Student: The target is a bacterial STAS/SEC14 domain-containing protein: MQEITFITYKGVRILYEDLENAKQEDVLPWIERAKGVIRSQPEKSVLALLNVKNAKFDTEVTAALKEFAKGNEPYVKFAAVYGIEGLKEIIFKSVLTFTGRKNLVLCKTLEEAKDILASKV

The starting nanobody, numbered sequentially along its chain, is: QVQLVESGGGLVQAGGSLRLSCAASGYTSSIYTTGWYRQAPGKERELVAGIIRSGSFTYYADSVKGRFTISRDNAKNTVYLQMNSLKPEDTAVYYCAAELKGNLDYVYWGQGTQVTVSS

Co-folded model of the target and the binder:
Amino acid sequence: MQEITFITYKGVRILYEDLENAKQEDVLPWIERAKGVIRSQPEKSVLALLNVKNAKFDTEVTAALKEFAKGNEPYVKFAAVYGIEGLKEIIFKSVLTFTGRKNLVLCKTLEEAKDILASKV
Amino acid sequence: QVQLVESGGGLVQAGGSLRLSCAASGYTSSIYTTGWYRQAPGKERELVAGIIRSGSFTYYADSVKGRFTISRDNAKNTVYLQMNSLKPEDTAVYYCAAELKGNLDYVYWGQGTQVTVSS
Repeated sequence: MQEITFITYKGVRILYEDLENAKQEDVLPWIERAKGVIRSQPEKSVLALLNVKNAKFDTEVTAALKEFAKGNEPYVKFAAVYGIEGLKEIIFKSVLTFTGRKNLVLCKTLEEAKDILASKV
Repeated sequence: QVQLVESGGGLVQAGGSLRLSCAASGYTSSIYTTGWYRQAPGKERELVAGIIRSGSFTYYADSVKGRFTISRDNAKNTVYLQMNSLKPEDTAVYYCAAELKGNLDYVYWGQGTQVTVSS
């Protein structure tokens, strides 16, 4: 359920970060595993797809994911996030603006996310 | 619990302006994000603008950027949407929505206010 695995899409290696249906209690243990995978990769090499569809959020989980994304910056070439809708989109956009990140986008579908990531090779 | 009441809708000619208000009552200190959605007949509800309670960040859909301004008066527990240079395409029921700090997955909704822009 909460998984981290490399997939191949249209010949491109993508790190699939699967938090679909995650509960708040699942997120911190997942983050610790994800750090190990991402931060062992060459700098600026990771094409990351984060799926948070139906994941349960509060402001503490959101803060943890924000710090996770910040610490990953040296390793990530580009990231796409799926599963943030409605008012949580406002929170996500505020994080992008505050950090100045241009290599991380929200996507409305998993297919859009994979297409965008494949385009970044 | 939070209750949201919209006001300020009405009929206006294209190029005109309206100001919507969203007054919050109840456990308003727990509100984290407030936004405005709109729904035109036969269309899905869409997020138009939003503001984080701290006031440090605002969001606008591309279709309204430069024409609409969201603002907040925390003392009155009220969020405003100033709508300028209105177009017939802005015709919709406008809904105020809020999320609370403890559960960002539950959205509180107002009853809506009609905005009609005639050509």

Tutor: All the structures and binding outcomes here are computed predictions, not measurements.

Student: How would you describe the impact of I52E on binding?

Tutor: Strongly negative, most likely. Binder I52, in CDR2, only grazes target I90, I91 and S94, yet with glutamate there the complex cannot be placed reliably. Such light contacts don't explain so large a loss. The starting design remains the running best.

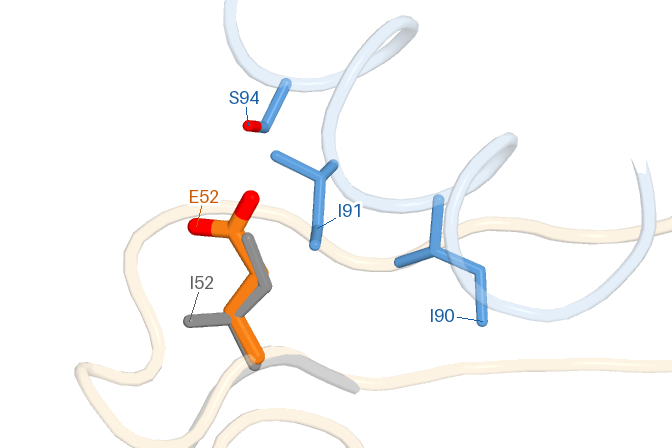
I52E overlaid on the earlier pose near target I90, I91 and S94, with the old side chain gray, the new one orange and target residues blue. Only one of the repeated predictions is pictured each time, with dashes for its possible hydrogen bonds; the description keeps to bonds found in a majority of the models.

Student: In short, what is the expected effect of Y32T/I51T/F57I?

Tutor: It is expected to diminish binding sharply, leaving no dependable pose. Binder Y32, in CDR1, lies against target T59 and I91. In CDR2, binder F57 covers target I90, K93, S94 and T97, while I51 just brushes target I90. Two aromatic rings go at once, so blame can't be assigned, and we keep none of it.

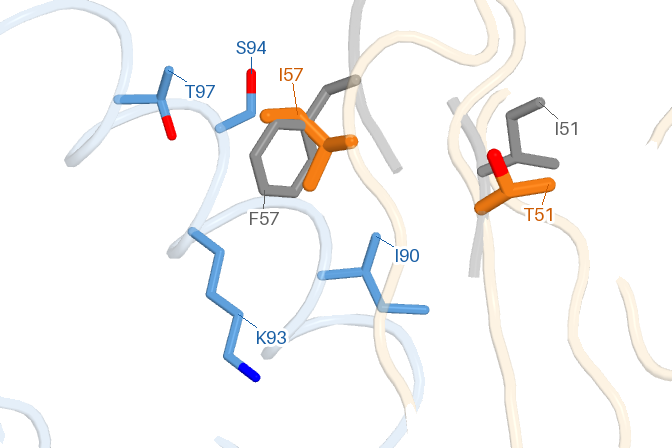
Binder F57I and I51T, with target I90, K93, S94 and T97.

Student: Does G35S/I51F/L104T disrupt the association?

Tutor: Yes, severely in the prediction, and no clear pose emerges. Binder G35 and I51 have only marginal contacts, but L104, in CDR3, rests against target F57, D58, T59, K88 and I91 and makes a backbone hydrogen bond with that F57. A short, polar threonine may fill this site poorly, though the other replacements could also matter. The start stays.

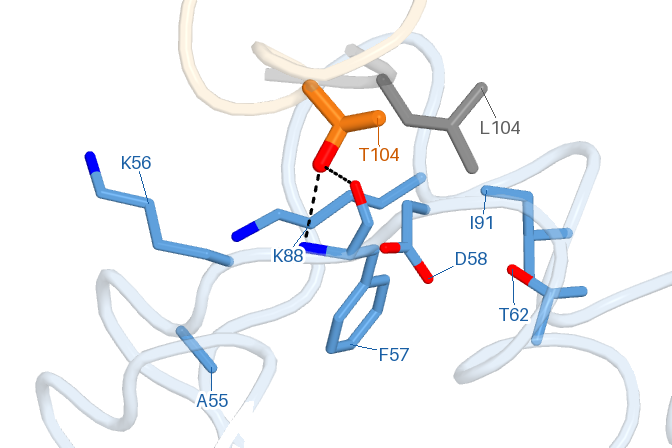
Binder L104T, with target residues including F57, D58, K88 and I91.

Student: Tighter or looser binding after F57V/E99A/G102K?

Tutor: Tighter, by prediction. Binder V57 keeps target I90, K93 and S94 but gives up T97. In CDR3, A99 only skims target L87, where glutamate held a charge against a hydrophobic side chain. Binder K102 gains a backbone hydrogen bond to target Q24, where glycine merely grazed target D58. Nearby, framework L47 shifts from target I90 to G86 and L87. No replacement can be credited alone, and all three enter the running best.

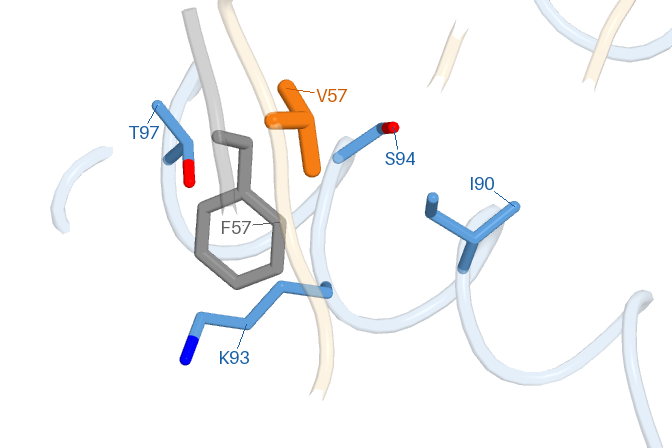
Binder F57V, with target I90, K93, S94 and T97.

Student: Estimate whether T33V improves, impairs or maintains binding.

Tutor: It likely improves it. This CDR1 position sits against target L87 and I90 both before and after. Valine has threonine's shape with a methyl in place of the hydroxyl, which plausibly suits two hydrophobic neighbours. Binder Y32 also regains target I91 and binder T58 makes a backbone hydrogen bond to target K93, though a few other contacts lapse. V33 is carried forward.

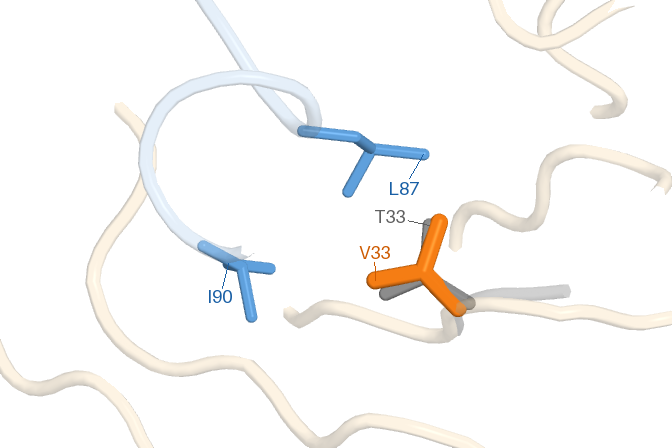
Binder T33V, with target L87 and I90.

Student: Assume V33S/N103Y is introduced. Is binding predicted to drop?

Tutor: Yes, steeply, and the pose becomes uncertain. Serine takes away the hydrophobic surface that binder V33 offers target L87 and I90, which fits the previous step. However, tyrosine also adds bulk at CDR3 position 103, where asparagine hardly meets target F57. Neither is kept.

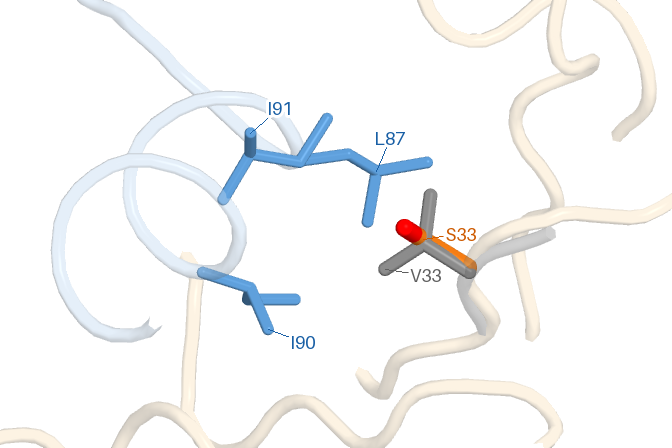
Binder V33S overlaid on the earlier pose, with target L87, I90 and I91.

Student: What impact does Y32S/A98I/D105W have?

Tutor: A strongly negative one, most likely. Binder S32 loses target T59 and scarcely reaches I91, while position 98 stays at the fringe of target L87. In CDR3, D105 has a salt bridge with target K88, a contact with K56 and a hydrogen bond to the target's F57 backbone. Tryptophan trades these for packing against target V52, F57 and K88, apparently too little compensation for the combined losses. The running best stands.

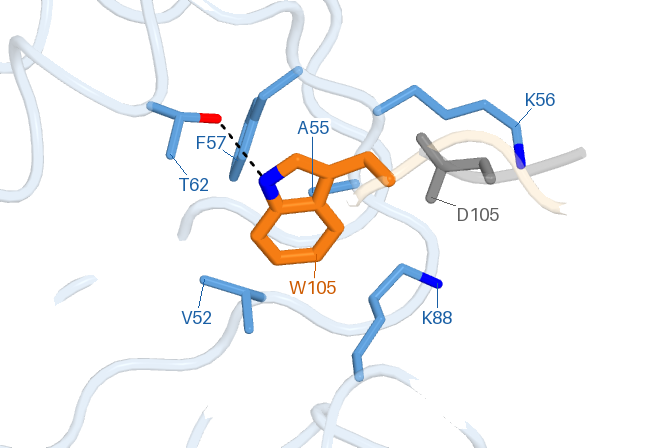
Binder D105W, with target residues including V52, K56, F57 and K88.

Student: What is the expected effect of I52E/T58E?

Tutor: It is expected to enhance binding. Binder E52 exchanges isoleucine's contact with target I90 for a salt bridge to K66 and a hydrogen bond to S94. Its CDR2 neighbour E58 retains the backbone hydrogen bond to target K93. Binder Y32 picks up target T62 and V57 reaches target T97, although D105 loses its bond to the target backbone.

I52E alone is predicted to hurt the starting design badly, so its value seems to depend on context, whether E58 or the replacements adopted in between. Both glutamates join the running best.

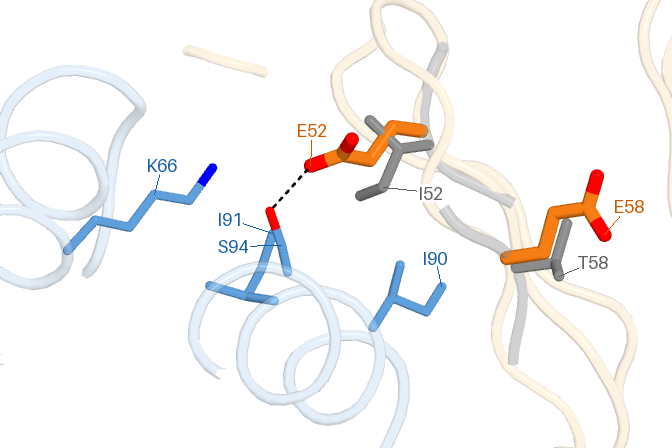
Binder I52E and T58E, with target K66, I90, I91 and S94.

Student: Does Y32G/G50L disrupt the association?

Tutor: Yes, it is predicted to disrupt it badly, with no trustworthy pose. Glycine removes the binder ring that spans target T59, T62 and I91. Leucine adds bulk in CDR2, where G50 lies just within reach of target I90 and space may be scarce. Either could be responsible, and both are dropped.

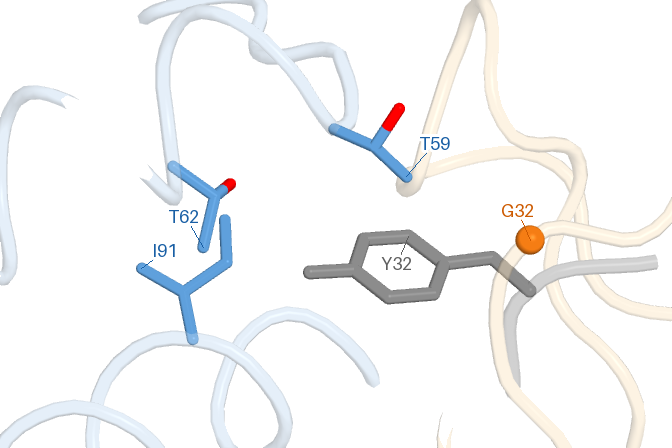
Binder Y32G, with target T59, T62 and I91.

Student: Tighter or looser after V33I/E58R?

Tutor: Looser, as modelled. Binder I33 touches target L87 as well as I90, but Y32 loses target T62 and I91, perhaps displaced by its larger neighbour. Binder R58 loses the backbone hydrogen bond to target K93 and brings a positive charge near that lysine. The two effects can't be separated, so V33 and E58 stay.

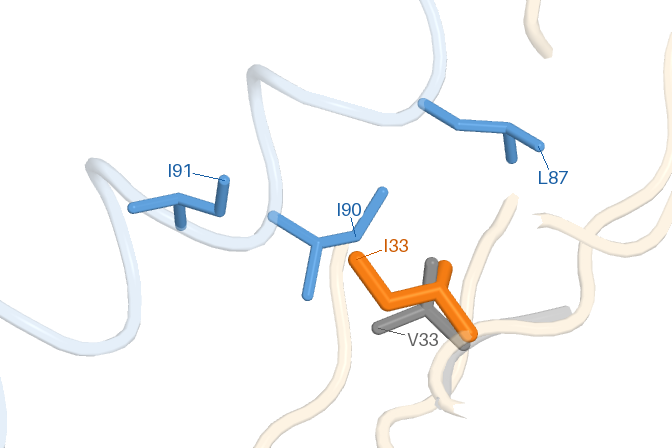
Binder V33I, with target L87, I90 and I91.

Student: Does Y32R/Y59N/K102F improve, impair or maintain binding?

Tutor: It likely impairs it greatly. Binder R32 keeps only target I91, losing T59 and T62. In CDR2, Y59 touches target E89 and I90 and hydrogen-bonds to E89, whereas asparagine keeps I90 and bonds to K93 instead. Binder F102 finds no lasting partner, so the bond to target Q24 goes. Several parts of the interface thin out together, and nothing is adopted.

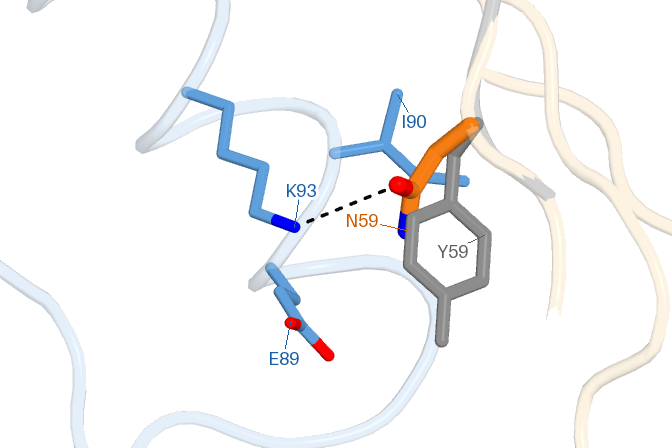
Binder Y59N, with the old binder overlaid on the new pose beside target E89, I90 and K93.

Student: Suppose we introduce V57F/K102G/V107D. Is binding predicted to drop?

Tutor: Yes, a long way. Two of these restore starting residues: binder F57 adds target I90 to its contacts, while G102 gives up the bond to target Q24. In CDR3, D107 still touches target L87 and gains a hydrogen bond to its backbone, but it sets a charge beside that leucine, which may be costly. Binder E58 also loses its bond to target K93. New contacts need not mean a better design, and the running best is unchanged.

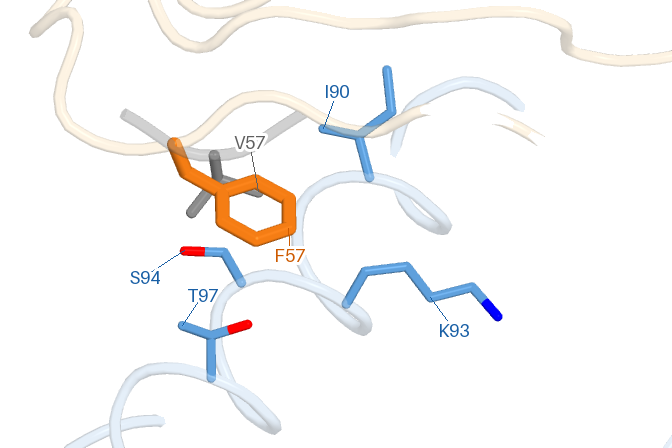
Binder V57F, with target I90, K93, S94 and T97.

Student: How would you describe the impact of V33N/T34R/G50T?

Tutor: Very negative, most likely, as the binder has no well-defined position. Binder V33 lies against target I90, T34 skirts L87 and I90, and G50 skirts I90. All three become larger, polar residues around this hydrophobic patch, which probably suits it poorly. We retain the running best.

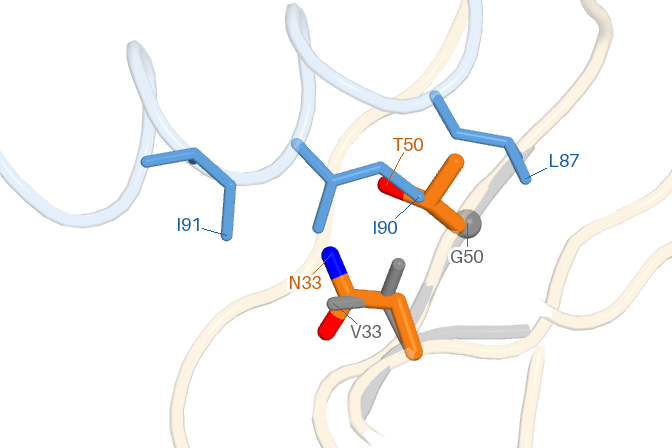
Binder V33N and G50T overlaid on the earlier pose, with target L87, I90 and I91.

Student: Briefly, what should I expect from Y106K?

Tutor: It is expected to have essentially no effect on binding. Neither tyrosine nor lysine at this CDR3 position makes a persistent contact with the target, which probably explains why so different a side chain is tolerated. With no clear gain, Y106 stays.

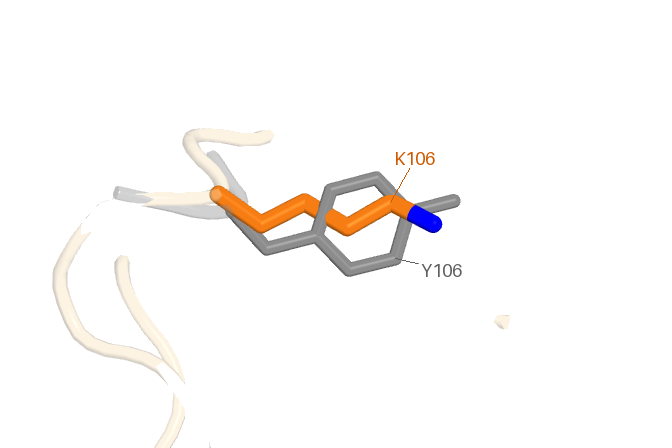
Binder Y106K, with no target residue close enough to be drawn.

Student: Is the association disrupted by G50P/Y59H?

Tutor: Yes, heavily in the model, which gives no credible pose. Proline constrains the backbone at binder position 50, near target I90. Histidine is shorter than Y59 and may not reproduce its hydrogen bond to target E89 or its contact with I90. The cause is unresolved, and neither goes forward.

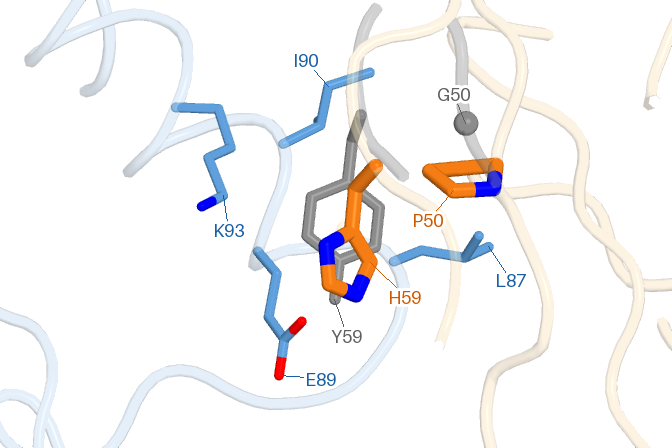
Binder Y59H and G50P, with target L87, E89, I90 and K93.

Student: Tighter or looser with L100D?

Tutor: Neither, really, by prediction. Binder position 100, in CDR3, has no stable target contact as leucine or as aspartate. Adjacent K101 stops packing against target T59, with little apparent cost. The running best keeps L100.

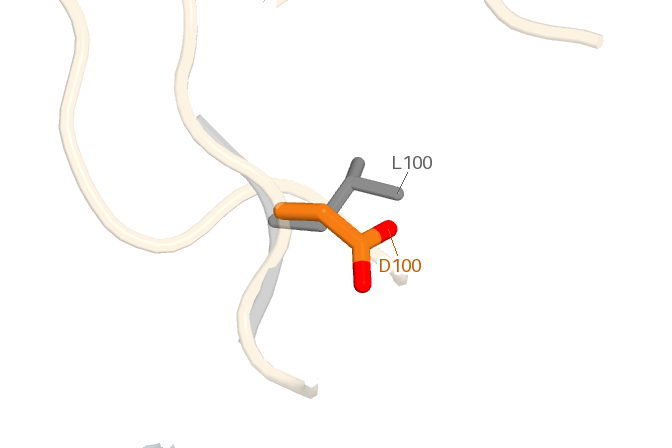
Binder L100D, with no target residue near enough to be shown.

Student: Estimate whether G50I/D105W improves, impairs or maintains binding.

Tutor: It likely impairs it severely, and no convincing pose remains. In the running best, binder D105 forms salt bridges with both target K56 and K88, which neutral tryptophan cannot do. Isoleucine may also crowd the space between binder position 50 and target I90. Both replacements are set aside.

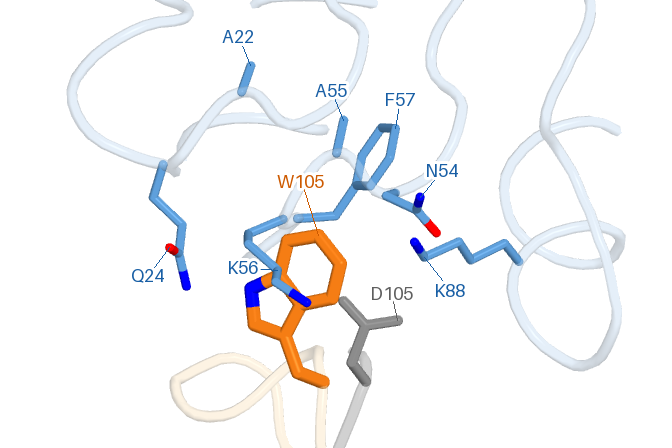
Binder D105W overlaid on the earlier pose, with target residues including K56, F57 and K88.

Student: Which design comes out best overall?

Tutor: The one carrying T33V/I52E/F57V/T58E/E99A/G102K, which has a confidently modelled interface and is predicted to bind far better than the start: QVQLVESGGGLVQAGGSLRLSCAASGYTSSIYVTGWYRQAPGKERELVAGIERSGSVEYYADSVKGRFTISRDNAKNTVYLQMNSLKPEDTAVYYCAAALKKNLDYVYWGQGTQVTVSS

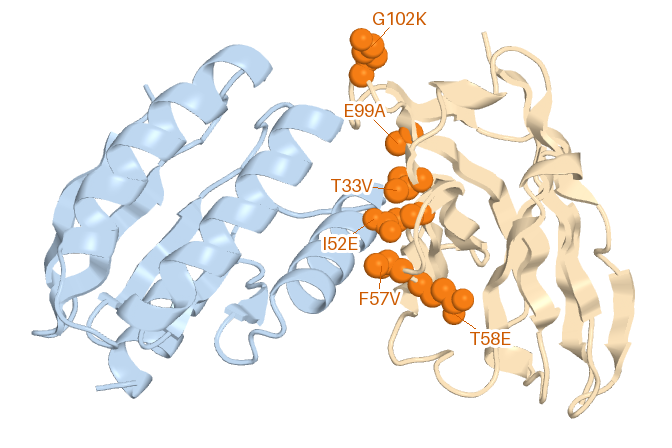
The whole final complex, with the target pale blue, the binder pale orange and side chains that differ from the start as orange spheres.

Student: So what does this target want from a binder?

Tutor: The predictions favor hydrophobic cover for the target's helical L87, I90 and I91. Valine at binder position 33 is the clearest case, since it gains over threonine on its own. Binder L47, A99 and V107 gather around target L87, and framework Y37 hydrogen-bonds to its backbone. Binder Y32 spans target T59, T62 and I91, Y59 meets target E89 and I90, and V57 lies along target K93, S94 and T97. Binder L104 sits against target F57, K88 and I91.

Around that core, they favor acidic side chains facing the target's lysines: binder D105 with K56 and K88, and E52 with K66, though E52 succeeds only in the later context. Backbone hydrogen bonds link binder E58, K101, K102 and L104 to target K93, T59, Q24 and F57, respectively.

They disfavor designs that put polar residues at binder position 33, enlarge G50, replace Y32 or Y59, or swap D105 for tryptophan, although most of that evidence comes from combined replacements. Binder positions 100 and 106 make no steady contact and appear the most forgiving.